The target is the UPF0102 protein KDI43_07325 from a Gammaproteobacteria bacterium.

Target sequence: MIYPREKGDEAEEQALKHLLAQGMRVVERNFYSHRGEIDLVMLDADSLVFVEVRSRNNGSFGSAAESVTWKKQLRVVQAAKHFLQVRTQWANYPCRFDVIAITGKQGEKVDWIKDAFQPIH

Starting nanobody (numbered sequentially, not by an antibody scheme): EVQLVESGGGLVQPGGSLRLSCTTSTSIDIFAIIGWYRQAPGKQRELVASIDDDGITFYADSMKGRFTISRDNARNTVFLEMNNLTTEDTAVYYCNALQLLRGFGVLDYWGQGTQVTVSS

Predicted structure:
């Protein structure tokens, strides 16, 4: 029995396709922890990239990256720290946090913001 | 079994042009992304260009608009047109194809590579 996919799953697949086309490769998808979750963990050359995927209804002005709340950023950063603790082969890689916004009924517009936010020390 | 076969490499003078071909043993419609990578001696393998199943292309910044990727679905072939070549373009060029398995991951296929040498 095949279950239909939810809208959020389609946005993640479009984001993944976009990042793969840029030469990035998947490290892990949908990493969950007590402190938060990471939609995609990707490898871009020698850097780990933690990716937050966002969906939007239309293509109005403004970036979805700018709508990622401070609270959500903190949760993503905490999940990334946990990821590095439990996936020790990646512990010493340089890291960044990206946001991808998928806009449109079929995810036809992709807006990718590299290094969209930074951890607070 | 999926096989990717590159051809069209060789020796060329600076300023010259080459056309690389990558032919797949299966229909190229099964691949979400097909691309060209290159690796020069002592350097990491790097993306040159890619094309997705909707025909949308991407080029690495370092290619400076000199390269064009295209696909011919009827012939199961992807092309890389390389123009105005310099010695910095000397490398082994690899074809790569990615098949997205809904819900199961990504299958990553590579060709054997074809040598491009730019030398005066």
């Amino acid at each position: 029995m095949i279950y239909p996919r939810e809208k959020g799953d389609e946005a993640e697949e479009q984001a993944l396709k976009h990042l793969l086309a840029q030469g990035m490769r998947v490290v892990e998808r949908n990493f969950y922890s007590h402190r938060g979750e990471i939609d995609l963990v990707m490898l871009d050359a020698d850097s780990l990239v933690f990716v937050e995927v966002r969906s939007r209804n239309n293509g109005s002005f403004g970036s979805a990256a700018e709508s990622v709340t401070w609270k959500k950023q903190l949760r993503v950063v905490q999940a990334a720290k946990h990821f590095l603790q439990v996936r020790t082969q990646w512990a010493n890689y340089p890291c960044r946090f990206d946001v991808i916004a998928i806009t449109g009924k079929q995810g036809e517009k992709v807006d990718w913001i590299k290094d969209a936010f930074q951890p607070i020390h | 079994e999926v096989q990717l076969v590159e051809s069209g490499g060789g020796l060329v003078q600076p300023g010259g042009s080459l056309r690389l071909s990558c032919t797949t043993s299966t229909s190229i419609d099964i691949f979400a992304i097909i691309g060209w990578y290159r690796q020069a001696p002592g350097k990491q393998r790097e993306l040159v260009a890619s094309i997705d199943d909707d025909g949308i292309t991407f080029y690495a910044d370092s290619m400076k608009g000199r390269f064009t990727i295209s696909r011919d679905n009827a012939r199961n072939t992807v092309f890389l047109e390389m123009n105005n070549l310099t010695t910095e373009d000397t490398a082994v060029y690899y074809c790569n194809a990615l098949q997205l398995l809904r819900g199961f991951g990504v299958l990553d296929y590579w060709g054997q590579g074809t040598q491009v040498t730019v030398s005066s």

Every structure here is predicted, and every verdict on binding is computed from those structures rather than measured.

## Step 1: S50L/N96R

In the binder, S50 in CDR2 hydrogen-bonds to the backbone of target A21, and N96 in CDR3 hydrogen-bonds to target R25. With S50L/N96R, the design ranks far lower than the start, and the model cannot place it reliably. Either edit could be responsible: leucine has no hydroxyl for the backbone bond, and arginine brings a positive charge toward target R25.

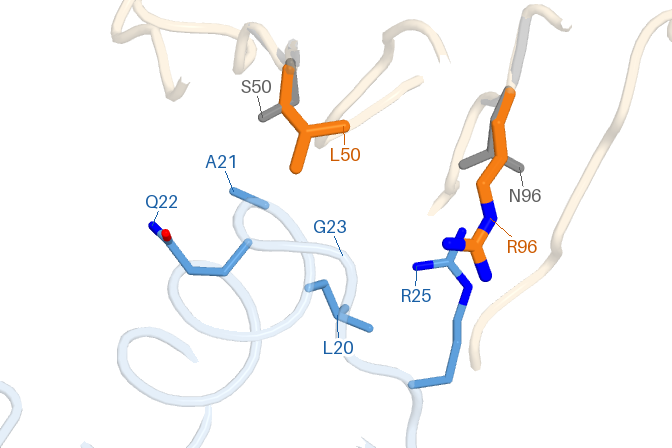
S50L/N96R overlaid on the earlier pose near target A21 and R25, with old side chains in gray, new ones in orange and target residues in blue. Each close-up shows one of several predicted models, with close polar atoms joined by dashes; the text counts only contacts that most of the models share.

## Step 2: F58H/V106M

F58H/V106M changes two packing residues, F58 against target Q22 and V106 against target L20. The modelled interaction gets much weaker, leaving no trustworthy pose to inspect. Histidine is smaller and more polar than phenylalanine, while methionine is longer and more flexible than valine, so either might spoil a close fit.

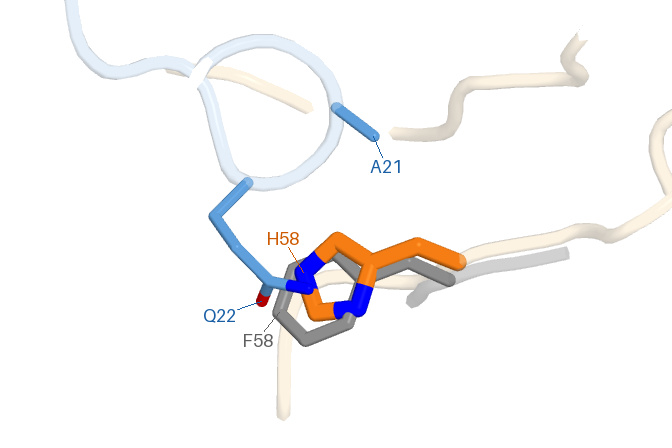
F58H beside target A21 and Q22.

## Step 3: A32F/D52N

Binder A32 only grazes target K17, whereas D52 lies against that lysine and forms a salt bridge with it. A32F/D52N is strongly disfavored by the calculation, and the binder's placement becomes uncertain. The new ring may be too bulky, or asparagine may be a poor substitute at 52. The pair cannot separate these explanations.

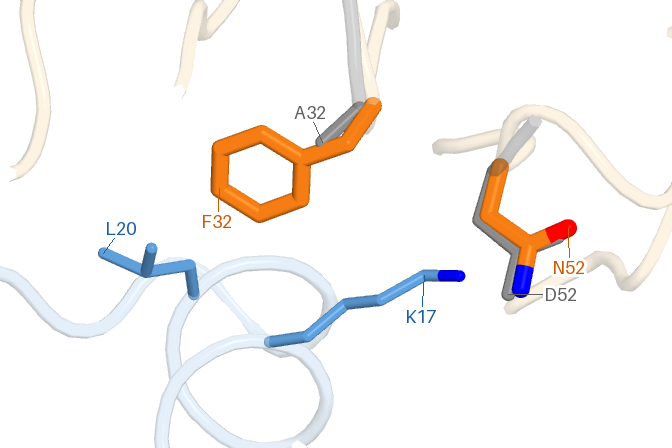
A32F/D52N superimposed on the earlier pose, with target K17 and L20.

## Step 4: D52N/L98M

D52N/L98M again neutralizes the aspartate at target K17, this time also replacing a leucine that rests on target L20 and R25. It ranks far below the start, with no dependable pose. D52N is common to two large losses, which makes it a suspect, although methionine could also fill the leucine's space poorly.

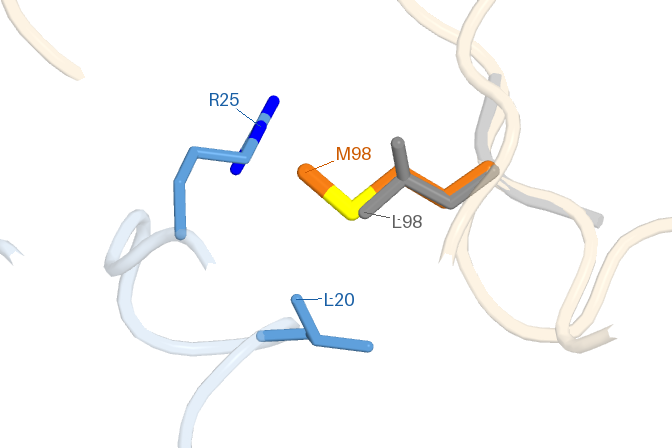
L98M overlaid on the earlier pose, next to target L20 and R25.

## Step 5: D52G/N96Y

D52G/N96Y removes the side chain that pairs with target K17 and puts a large ring where N96 hydrogen-bonds to target R25. The combination is expected to hurt badly. No clear binding mode emerges, so lost contact at the lysine and crowding at the arginine are only plausible guesses.

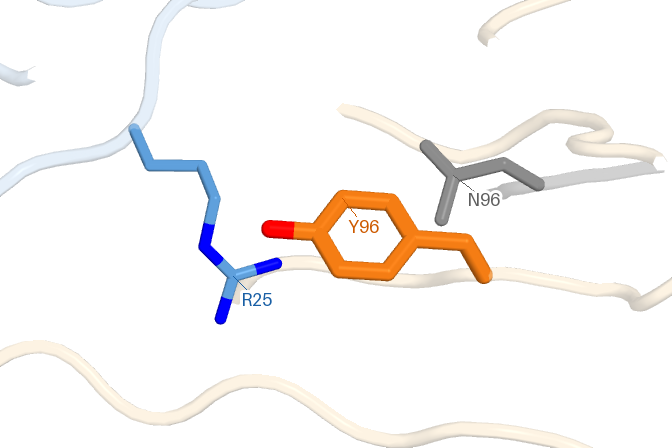
N96Y alongside target R25.

## Step 6: S50N/L100R

S50N/L100R alters the serine bonded to the backbone of target A21 and a leucine touching target L20. The design ranks much lower, and its position on the target is unresolved. Asparagine can still hydrogen-bond but may need more room than serine, and a charged arginine may be a poor partner for the target's leucine.

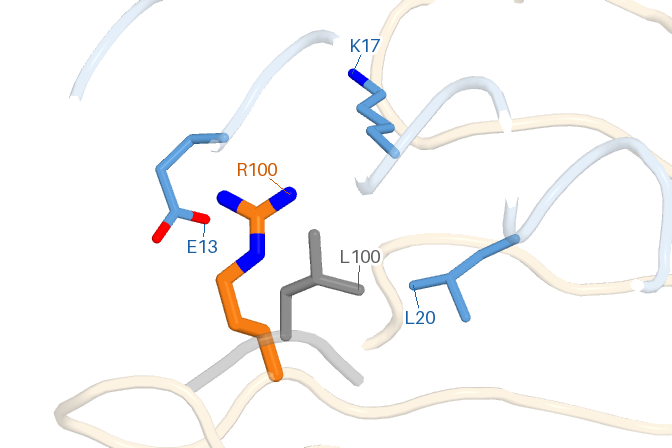
L100R with target E13, K17 and L20.

## Step 7: D53S/D108E

D53S/D108E involves two salt bridges, from binder D53 to target K17 and from binder D108 to target R25. The modelled interaction is essentially unchanged, and the start remains the best design so far.

S53 hardly reaches the lysine, while E108 keeps the bridge to the arginine and also packs against it. The bridge from 53 may be dispensable because binder D52 and D54 remain, or a small loss there may be offset at 108.

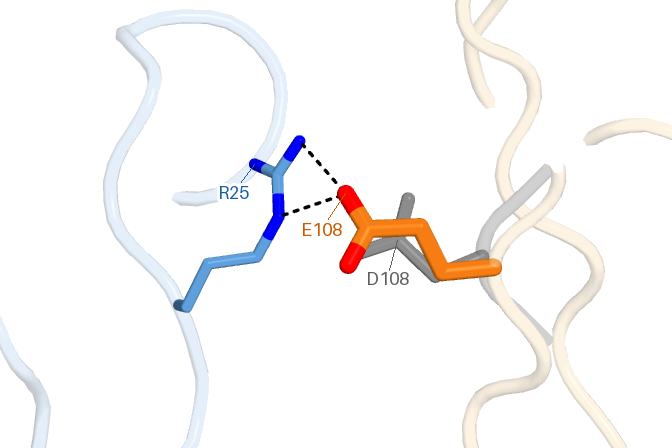
D108E next to target R25.

## Step 8: D52S/R102K

Binder D52 pairs with target K17, and R102 sits near the like charge of target R5. The calculation heavily disfavors D52S/R102K and yields no convincing pose. Serine gives up the salt bridge while lysine keeps the positive charge, so the pair probably sacrifices an attraction without relieving the repulsion.

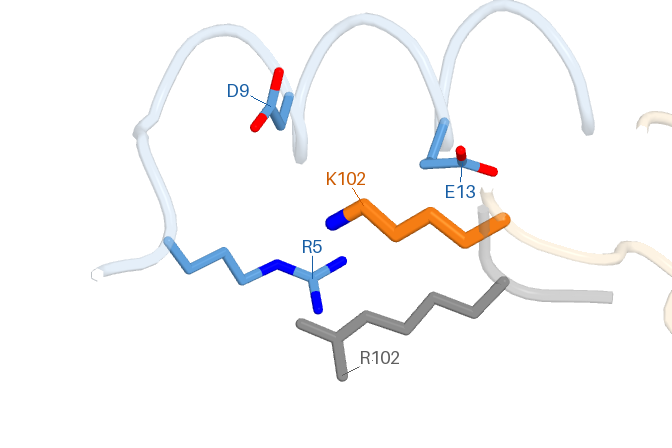
R102K near target R5, D9 and E13.

## Step 9: D52E/V106L

D52E/V106L adds one carbon each to the acid at target K17 and the hydrophobic residue at target L20. The modelled interaction becomes far weaker, and the new contacts cannot be read with confidence. Since charge and hydrophobicity are preserved, size or shape likely matters at one or both positions.

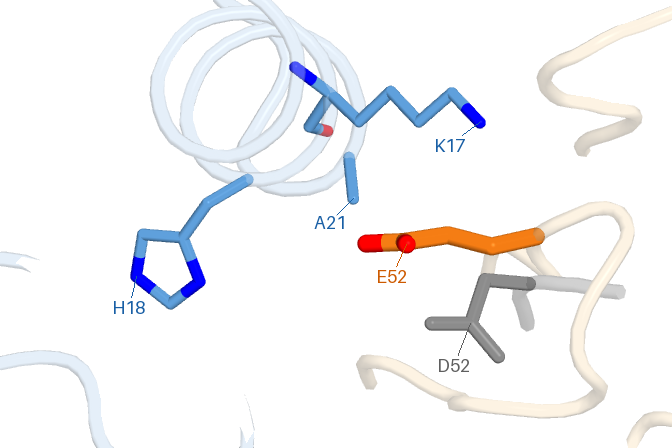
D52E among target K17, H18 and A21.

## Step 10: I33V/Q99D

I33 in CDR1 touches target K17, L20 and A21, while binder Q99 has no consistent contact. I33V/Q99D ranks lower than the start, which stays the best design so far. The pose is uncertain. Trimming the isoleucine could cost packing, or the new acid could disturb CDR3, but the contacts do not settle it.

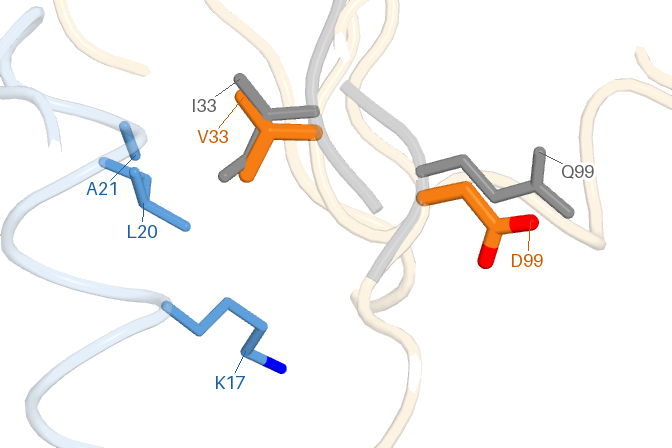
I33V/Q99D with target K17, L20 and A21.

## Step 11: F58S/L98E

F58S/L98E puts polar residues in place of the ring on target Q22 and the leucine on target L20 and R25. This is expected to hurt a great deal, and the model finds no reliable arrangement. Glutamate could in principle pair with the arginine, but any such benefit seems outweighed by the loss of nonpolar packing.

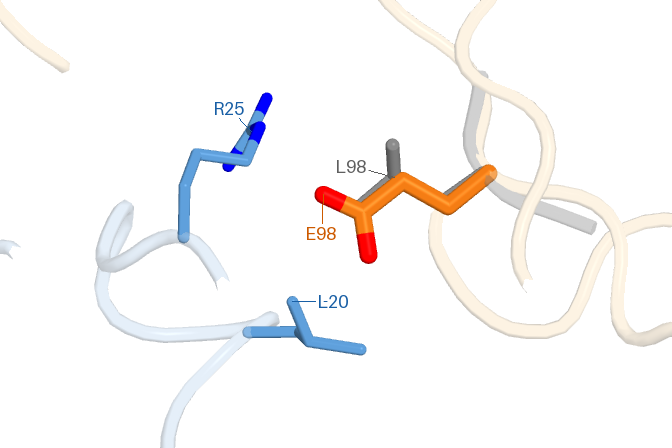
L98E laid over the earlier pose, beside target L20 and R25.

## Step 12: I33V/L100I

I33V/L100I shortens the residue touching target K17, L20 and A21, and moves the branch point of a leucine on target L20. The modelled interaction gets stronger, making this the best design so far, and both edits carry forward.

V33 now rests only on target A21, but I100 spreads across target L16, K17 and L20, and binder A32 settles against K17 too. The isoleucine's shape seems to suit this face of the helix. I33V also appears in the losing step 10, so its partner edit matters, though neither step tests valine alone.

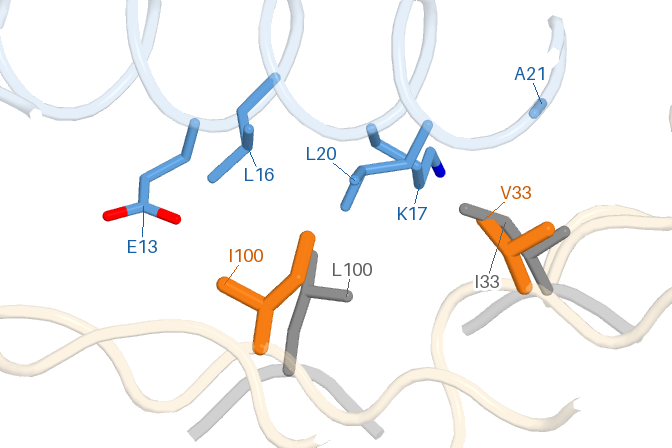
I33V/L100I with target L16, K17, L20 and A21.

## Step 13: D52Y/G103H

In the updated design, D52 lies against target K17 without a salt bridge, and G103 makes no regular contact. D52Y/G103H ranks far lower than that design and is dropped. No pose is credible enough to interpret. Tyrosine may be too large beside the target helix, or CDR3 may need glycine's backbone freedom.

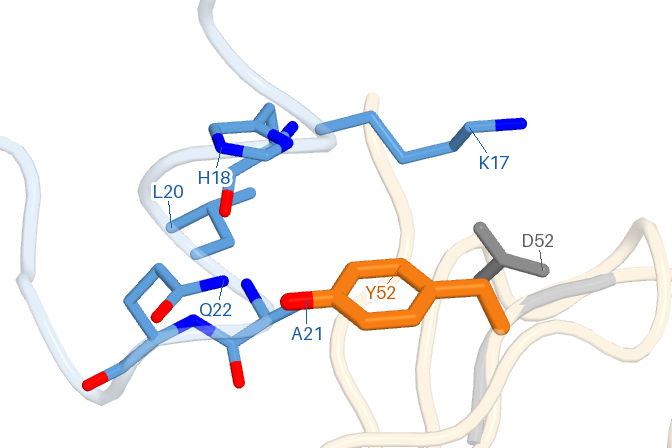
D52Y superimposed on the earlier pose, near target K17, H18 and A21.

## Step 14: D52T/F104R

D52T/F104R replaces the aspartate resting on target K17 and a phenylalanine with no lasting target contact. The pair is favored by the calculation and carries forward in the new best design so far.

T52 still packs against the lysine, and R104 just brushes target R29 and N30. Elsewhere, binder F58 gains contact with target H18 and A21, and binder V106 with target V26. The benefit may therefore come from a closer overall fit, but it cannot be assigned to either edit alone.

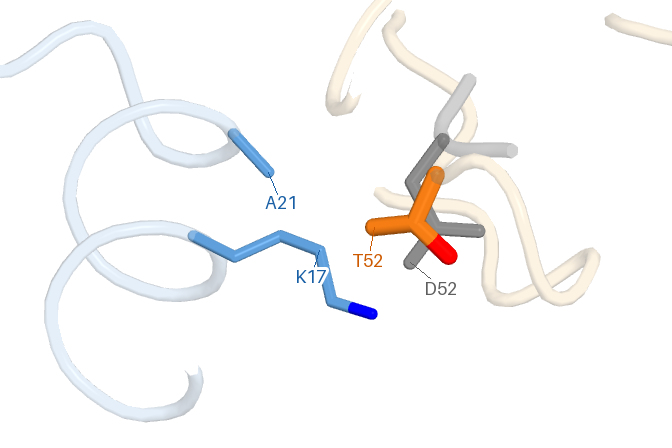
D52T beside target K17 and A21.

## Step 15: V106I/D108K

Binder V106 now touches target L20 and V26, and D108 bridges to target R25. With V106I/D108K, the modelled interaction gets much weaker, so neither edit is kept. The binder has no well-defined placement. Reversing the charge opposite an arginine is the likeliest cause, especially as glutamate is tolerated there in step 7, but extra bulk at 106 may contribute.

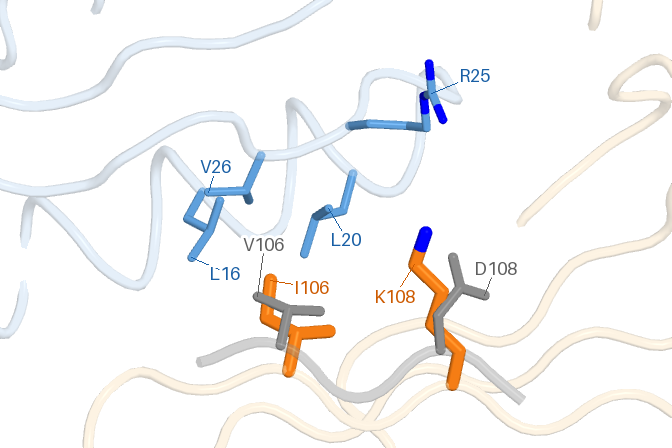
V106I/D108K with target L16, L20, R25 and V26.

## Step 16: T52D/I100L

T52D/I100L restores two starting residues, where T52 touches target K17 and I100 covers target L16, K17 and L20. The variant ranks lower, and the step 14 design stays in place.

D52 regains its salt bridge, yet L100 reaches only target L16, and binder F58 loses target H18 and A21. Binder R102 also no longer sits close to target R5. The charges thus look more favorable while the packing shrinks, which suggests that packing counts for more here.

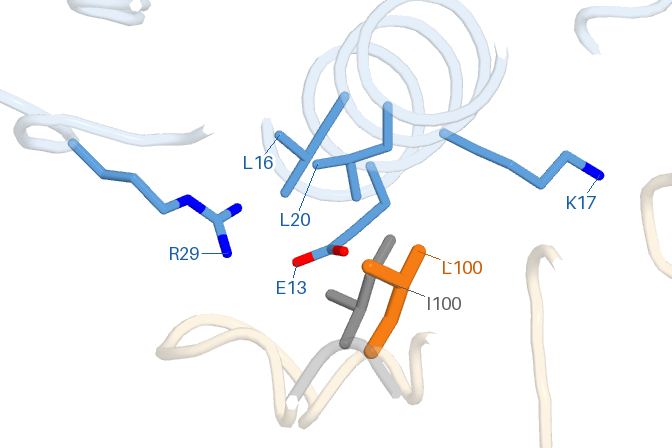
I100L among target L16, K17 and L20.

## Step 17: T52N/L98Y

T52N/L98Y puts an amide at the contact with target K17 and an aromatic ring at the contact with target L20 and R25. It is sharply disfavored by the calculation and is not kept. Without a secure pose, the cause is unclear: tyrosine may overfill the leucine's space, and asparagine at 52 again accompanies a large loss.

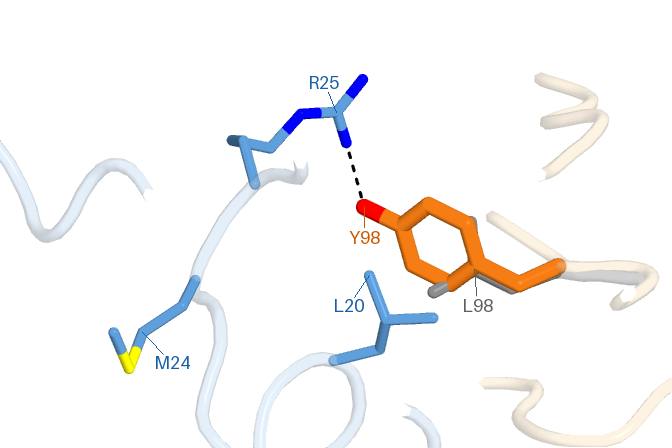
L98Y near target L20, M24 and R25.

## The overall best design

The best design comes from step 14 and carries I33V/D52T/L100I/F104R. It ranks far higher than the start, although its predicted interface is only moderately confident.

Final sequence: EVQLVESGGGLVQPGGSLRLSCTTSTSIDIFAVIGWYRQAPGKQRELVASITDDGITFYADSMKGRFTISRDNARNTVFLEMNNLTTEDTAVYYCNALQILRGRGVLDYWGQGTQVTVSS

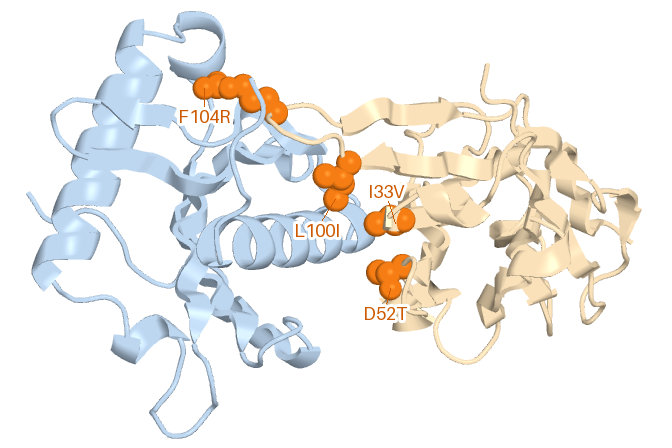
The whole final complex, with the target in pale blue, the binder in pale orange and the side chains changed by I33V/D52T/L100I/F104R as orange spheres.

## What this target wants from a binder

The predictions favor close packing along the target helix from L16 to Q22. Binder L98, I100 and V106 gather around target L20, so medium-sized, branched hydrophobic side chains appear to suit that patch. In the final model, small A32 and V33 both touch target K17, the ring of F58 covers target H18, A21 and Q22, and the hydroxyl of S50 bonds to the backbone of target A21.

Around that core, the favored design offers partners for the target's positive residues. Target K17 meets the acids D53 and D54, and target R25 meets an acid at 108 plus hydrogen bonds from Y37 and N96. Target R29 bonds to the binder backbone at L101 and G103. Binder position 52 appears to depend on fit more than charge: threonine features in the best design, while every variant with asparagine, glycine, serine, glutamate or tyrosine there ranks far lower.

Because all edits come in pairs, preferences at single positions remain inferences. With that limit, the predictions argue against enlarging binder 50, 96 or 106, replacing L98 or F58, placing a positive charge opposite target R25, and bringing charged side chains into the packing around target L20.